Tuning a nanobody against a Paraburkholderia helix-turn-helix protein

A methionine just past the end of a helix is the landmark of this site, offering a flexible, greasy side chain to pack against. The target is a helix-turn-helix family protein from Paraburkholderia, and the nanobody covers that helix and nearby loops. Every structure and binding outcome here comes from computational prediction rather than measurement.

Target sequence: MSASLKGPDPSTPLVSLRDVLAFNVRSYRVAKMLSQEQLGFAAGLDRTFVSQVERARVNVSVDNIERLAVALDVAGSDLLKVPHPE

Starting nanobody: QVQLQESGGGLVQPGGSLRLSCAASGDVSSIYAIGWYRQSPGKQRELVATILYYGIKYHVYSVKGRFTISRENAKNAWYLQMNSLKPEDTGVYYCHALLRDGSKSWGQGTQVTVSS

The two are predicted to dock like this:
């Protein structure tokens, strides 16, 4: 039950843009204290799709990136921003 | 175990500023995220802002551009800078910690009153 509020490990290498998106979506979801199901409901996406996004296992359309950004109350650019090491 | 103590609340006129502080003690290395919540009279406690230990910040829409969550460099303290305060910002502000194991800790709260 509580595993859904576990945030990502920032020490894990981010190789692809899917990795960056996965990291940021999960980070902001945890920052808002939302489950994957709650995020899916807010974005009009099913929980399985949210899970696949957060595991970098799916190609995410620009429209779906926008839906996630709106639900997370952040800019789409925030979801695609590479985390800074500093 | 993590203990949180808020400070910095008070009475301020609309348009004014306050800085809330949250000091953590205990197993502070276990903190994954610090958040500020507020509770207005007759309402539920609501999220205001969060900062993850690696620096990602979130602010709710109603406070964006006015409030800023931050972490004191090399210390176990966090801040909420509140500018352009409005009467609707009145409430008890709580510091909240999400620990790496998923457990949560709350401070006792500090009163913020925005009134003429």

Numbering runs sequentially along each chain, without an antibody scheme. Every swap is in the nanobody, and each variant is compared with the baseline, the best design so far.

1. The first variant swaps Y to L at position 54 and Y to T at position 58, both in CDR2. Y54 lies against target P10 and F23 and hydrogen-bonds to S27, while Y58 touches target K32 and hydrogen-bonds to D73. The pair is predicted to diminish binding sharply. No reliable pose emerges, perhaps because both rings are gone.

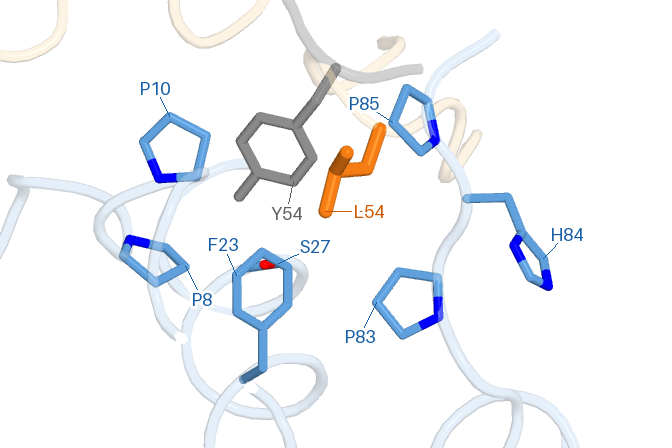
Y to L at position 54 near target P10, F23 and S27, with the old side chain gray, the new one orange and target residues blue. In every panel, a dashed line is a polar contact in that particular model; a bond that most other predictions lack is treated as absent in the text.

2. Next is L to I at position 52, a CDR2 residue resting on S27 and A31 of the target helix. The predicted effect is strongly negative. The nanobody has no dependable placement, suggesting that branching nearer the backbone fits this surface poorly.

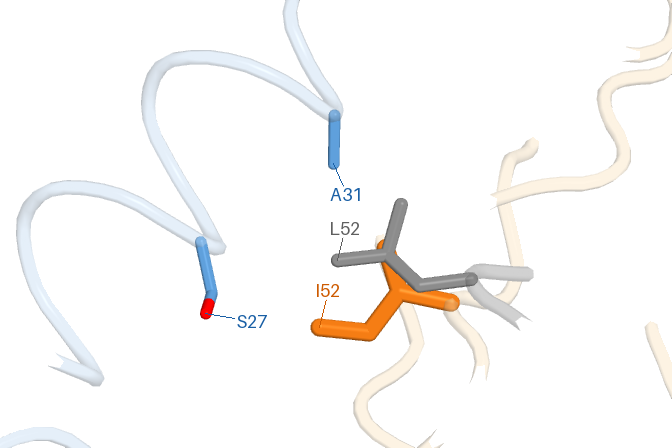
L to I at position 52, beside target S27 and A31.

3. In CDR3, L to R at position 98 replaces a contact with target M33. This is expected to reduce affinity greatly. The complex becomes uncertain, plausibly because a charged group is a poor partner for methionine.

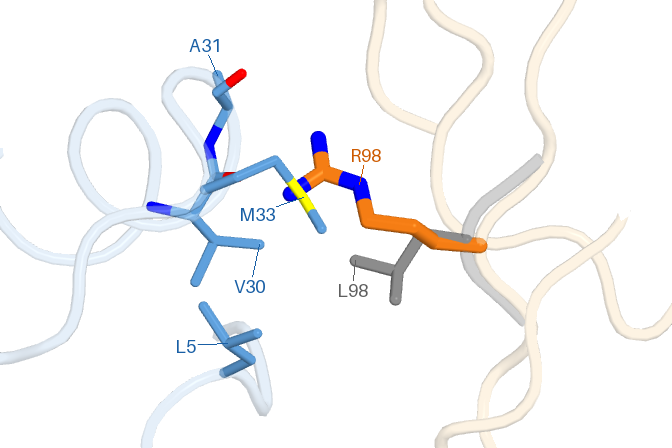
L to R at position 98, overlaid on the earlier pose near target V30 and M33.

4. This variant combines Y to F at position 32 with Y to L at position 54. Y32 in CDR1 touches target G7 and V30 and hydrogen-bonds to the P8 backbone, while Y54 covers target P10 and F23. Together they are predicted to diminish binding severely. No convincing pose remains; lost hydroxyls could matter, but neither swap is isolated.

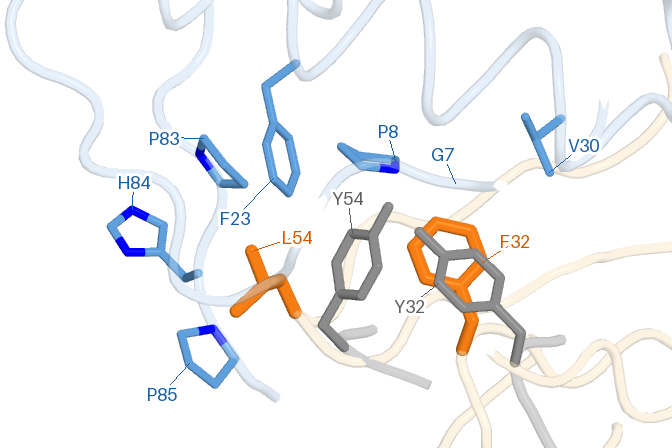
Y to F at position 32 and Y to L at position 54, near target P8, F23 and V30.

5. Y to W at position 32 and Y to F at position 54 replace the same tyrosines, the partners of target P8 and S27. The predicted effect is very negative. With no trustworthy pose, the tentative lesson is that aromatic character alone is insufficient for at least one position.

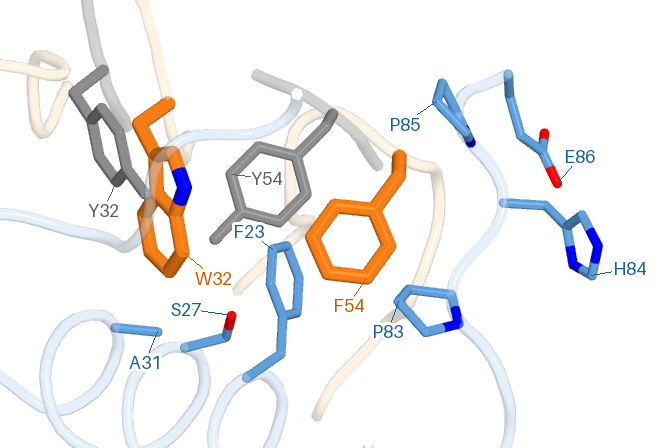
Y to W at position 32 and Y to F at position 54, near target F23 and S27.

6. Here K to R at position 57 accompanies R to S at position 100. K57 grazes target Y28, and R100 in CDR3 has no steady partner. The variant is predicted to boost binding and becomes the baseline. R57 forms a salt bridge with target E86, and S100 brushes target K6. Arginine's reach toward that carboxylate is a plausible cause, though removing a positive charge near K6 may also help.

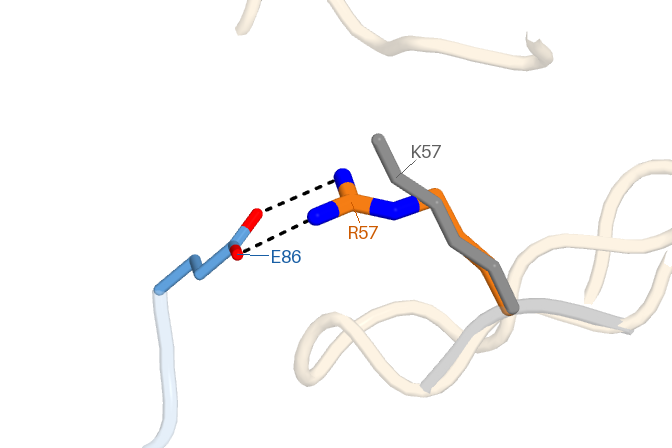
K to R at position 57, with target E86.

7. K to Q at position 104 alters a CDR3 residue lying against target M33. The swap is expected to enhance affinity and is carried forward. Q104 keeps the same contact, so contacts alone do not explain the gain. A neutral amide may be easier to accommodate beside methionine.

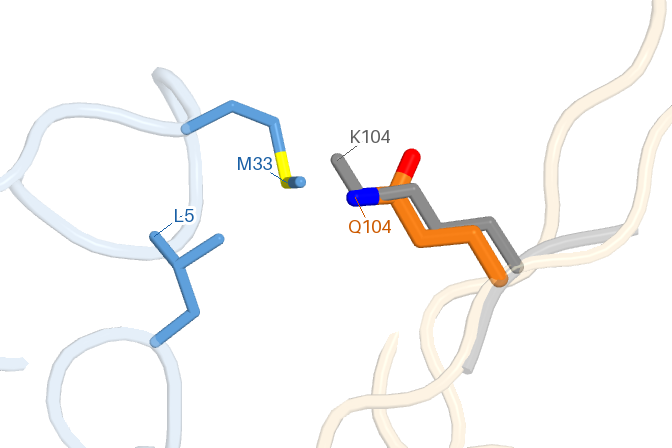
K to Q at position 104, near target L5 and M33.

8. Y to S at position 54 replaces the ring that meets target P10, F23 and S27. Its predicted effect is heavily negative. No clear pose is found. Serine retains a hydroxyl but is probably too short to cover the hydrophobic patch or reach S27.

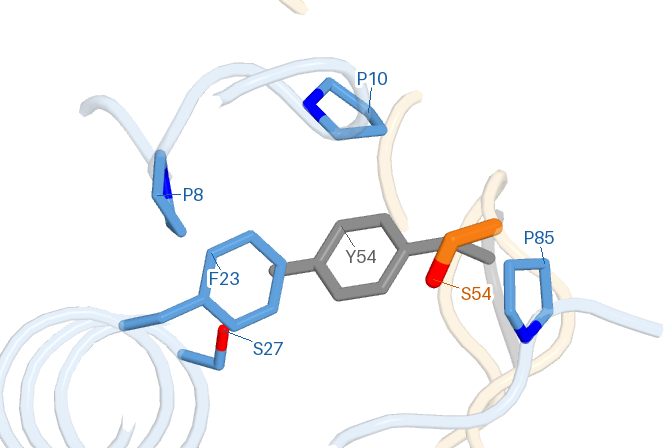
Y to S at position 54, near target P10, F23 and S27.

9. I to L at position 56 comes with S to T at position 103. I56 leans on target Y28, while S103 makes no lasting contact. The predicted effect is positive, and both swaps join the baseline. L56 still meets Y28, T103 has no steady partner, and nanobody Y58 gains a hydrogen bond to target K32. Leucine's shape may let CDR2 settle better, although the credit cannot be divided.

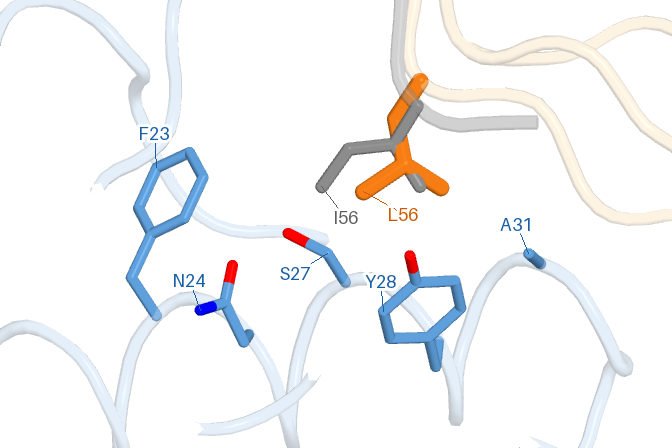
I to L at position 56, near target S27, Y28 and A31.

10. The swaps are G to F at position 55 and Y to Q at position 58. G55 skims target E86, and Y58 spans target Y28, K32, D73 and V74. They are expected to reduce affinity substantially. The docking is unresolved; crowding at the glycine or loss of the tyrosine ring could be responsible.

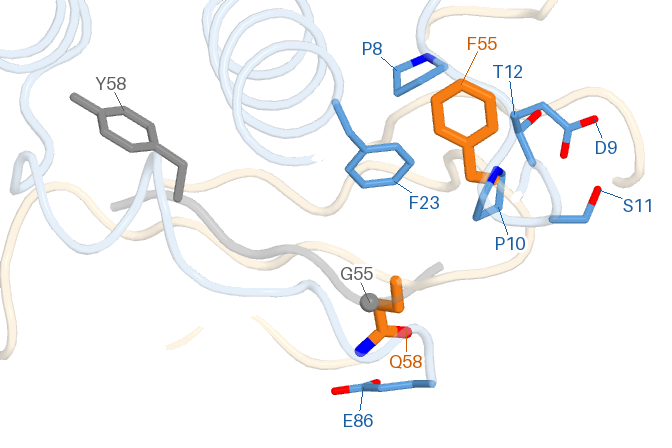
G to F at position 55 and Y to Q at position 58, overlaid on the earlier pose near target P10, F23 and E86.

11. L to F at position 98 and D to T at position 101 change residues that contact target M33 and graze target K6, respectively. The predicted effect is about neutral, so the baseline stays. F98 reaches target M1, L5, V30 and M33, while T101 has no steady contact. Nanobody Y54 loses a backbone hydrogen bond to target E86, possibly offsetting the broader packing.

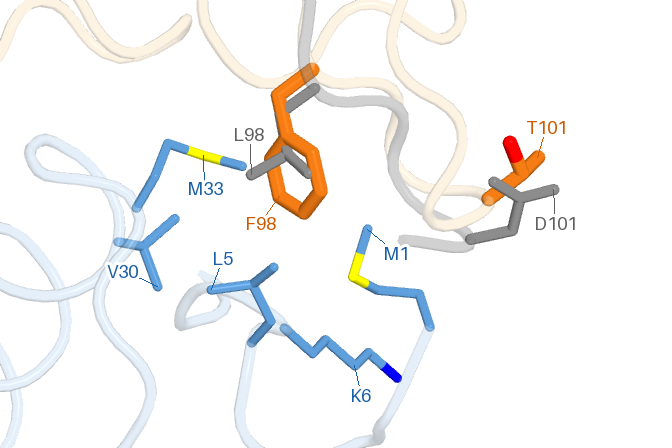
L to F at position 98 and D to T at position 101, near target L5, K6 and M33.

12. Y to K at position 54 is paired with D to R at position 101. Y54 sits against target P10, F23 and P85, and D101 lightly touches target K6. This is predicted to diminish binding drastically. No credible pose results, perhaps because positive charges land on a hydrophobic patch and near a lysine.

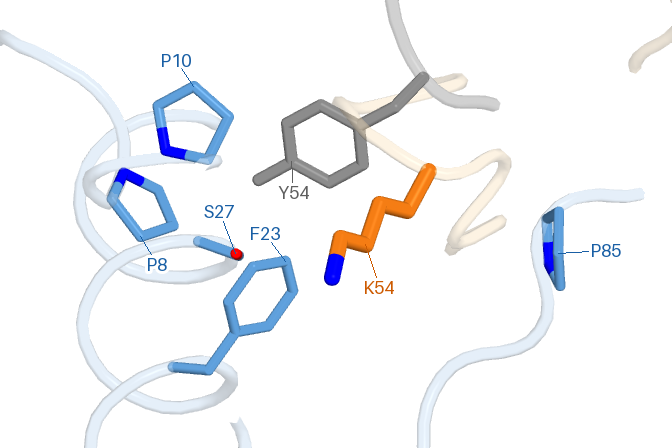
Y to K at position 54, near target P10, F23 and P85.

13. L to V at position 52 and Y to W at position 58 alter the contacts with target S27 and A31 and with the patch around target D73. The predicted effect is strongly negative. V52 hardly reaches A31, while W58 keeps much of the packing and bonds to the backbone of target L72 and D73. Nanobody Y32 and T50 lose their hydrogen bonds, and Y54 leaves target P10, suggesting a shifted interface.

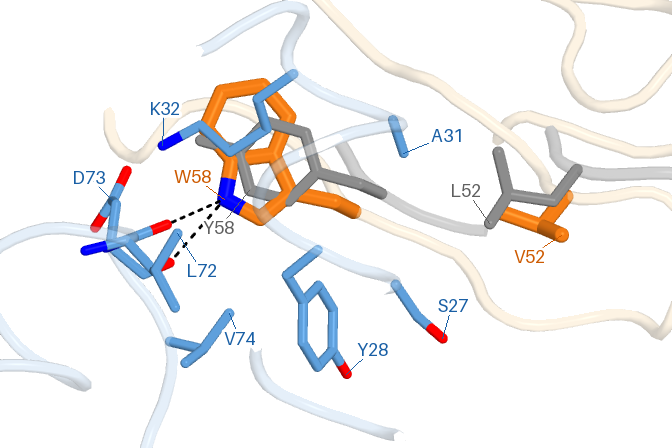
L to V at position 52 and Y to W at position 58, near target A31, L72 and D73.

14. T to W at position 50 replaces a CDR2 residue that touches target A31 and hydrogen-bonds to its backbone. The swap is expected to reduce affinity sharply. No settled pose appears, probably because an indole cannot fit so close to the helix.

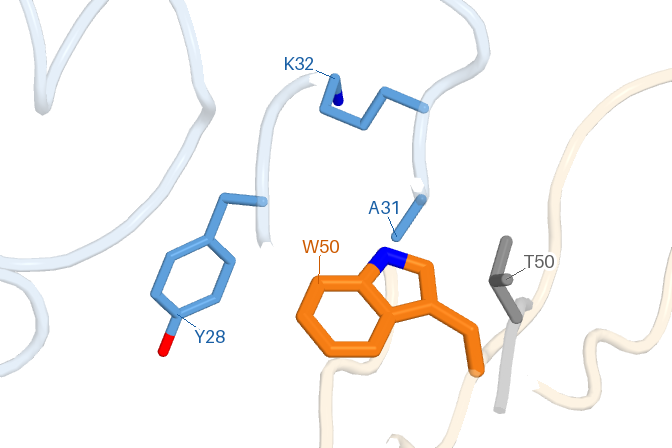
T to W at position 50, near target Y28, A31 and K32.

15. Y to L at position 54 now comes alone, replacing the partner of target P10, F23, S27 and P85. It is predicted to diminish binding greatly. The pose is again unreliable, suggesting that a hydrophobic side chain cannot simply substitute for tyrosine's ring and hydroxyl.

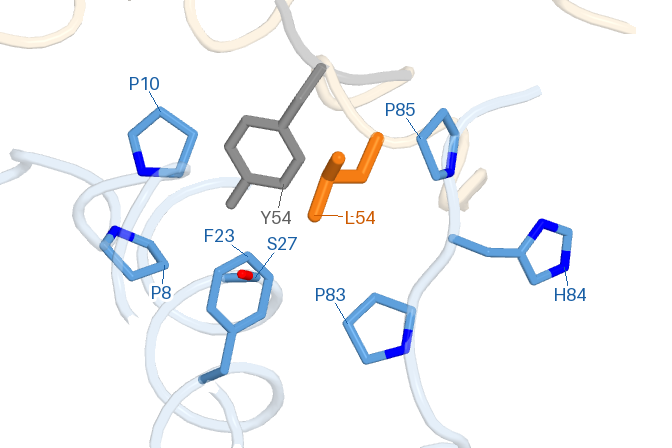
Y to L at position 54, near target F23, S27 and P85.

16. L to F at position 56 and Y to D at position 58 change two neighbors of target Y28, the latter also bonded to target K32 and D73. A large negative effect is predicted. F56 touches target Y28, V74 and D78, and D58 forms a salt bridge with K32 but sits near the like-charged D73. Nanobody Y32 trades its bond with target P8 for one with S27, and T50 leaves target A31. Repulsion and rearrangement may outweigh the new contacts.

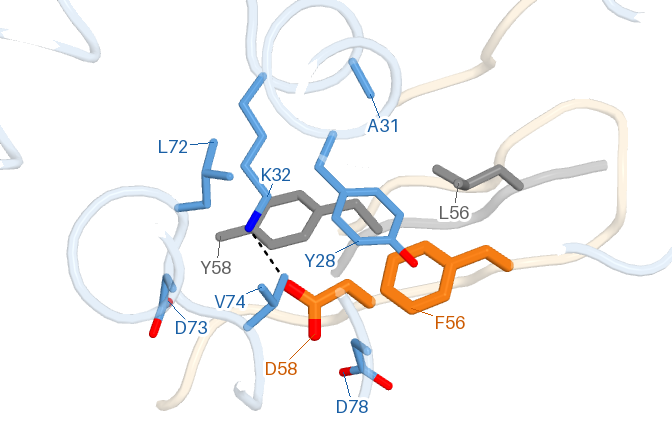
L to F at position 56 and Y to D at position 58, near target Y28, K32 and D73.

17. T to S at position 50 joins L to F at position 56, changing the partners of target A31 and Y28. The pair is expected to reduce affinity. S50 keeps the hydrogen bond but loses its packing, F56 meets target S27 and Y28, and nanobody Y58 stops packing against target D73. Either the missing methyl or the bulkier ring could loosen the fit.

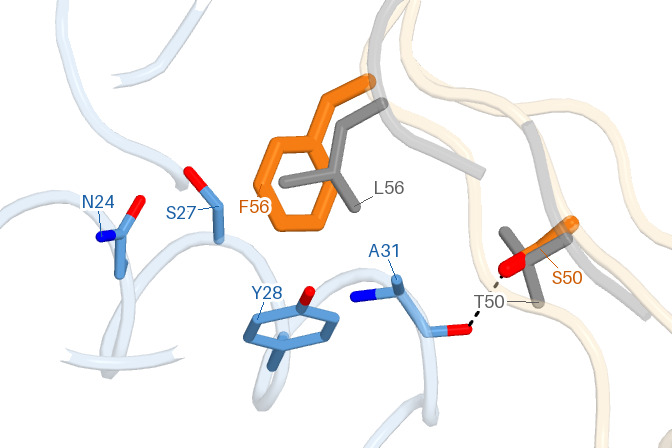
T to S at position 50 and L to F at position 56, near target Y28 and A31.

18. Y to Q at position 32 and R to A at position 57 replace the ring on target G7 and V30 and the salt bridge to target E86. The predicted effect is severely negative. Q32 touches target K6 and bonds to the G7 backbone, A57 only grazes target Y28, and nanobody Y54 loses its backbone bond to E86. Both lost ring packing and lost charge pairing may contribute.

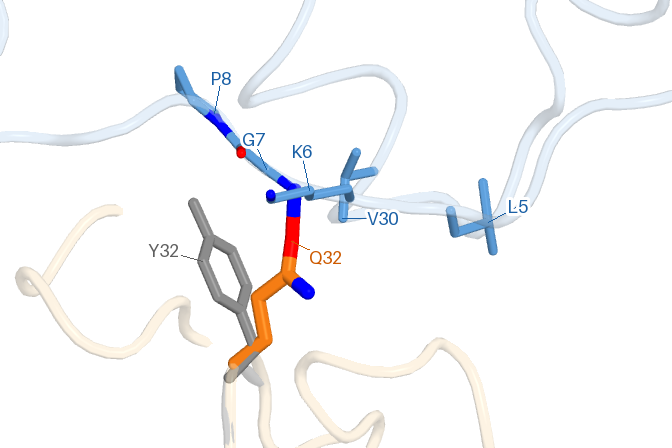
Y to Q at position 32, near target K6, G7 and V30.

The best design is variant 9, carrying L56, R57, S100, T103 and Q104. Together these swaps are predicted to boost binding greatly over the start, with a confidently modelled interface.

Final nanobody: QVQLQESGGGLVQPGGSLRLSCAASGDVSSIYAIGWYRQSPGKQRELVATILYYGLRYHVYSVKGRFTISRENAKNAWYLQMNSLKPEDTGVYYCHALLSDGTQSWGQGTQVTVSS

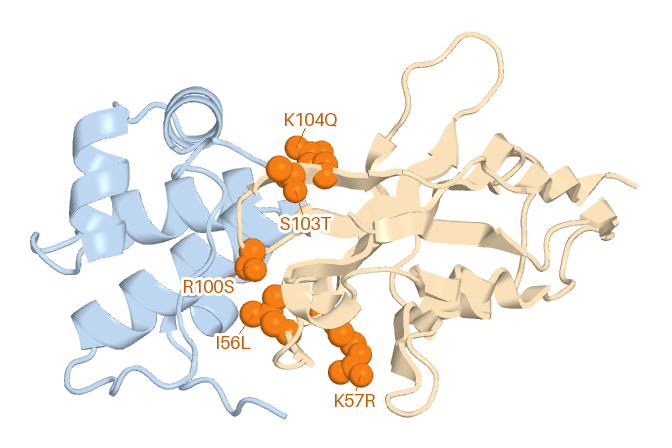
The final complex, with the target pale blue, the nanobody pale orange and side chains that differ from the start as orange spheres.

For this target, the predictions favor a closely fitted CDR2. Tyrosine at 54 covers target P10, F23 and P85 while bonding to S27, and compact threonine at 50 and leucine at 52 fit against target A31. Evidence from paired swaps also supports tyrosines at 32 and 58 for combined packing and hydrogen bonding, leucine at 56 against target Y28, and arginine at 57 opposite target E86.

Around target M33, the predictions favor leucine or phenylalanine at nanobody position 98 and glutamine over lysine at 104. They argue against arginine at 98, a bulky ring at 50, beta-branching at 52, an acid at 58 and giving up the tyrosine at 54.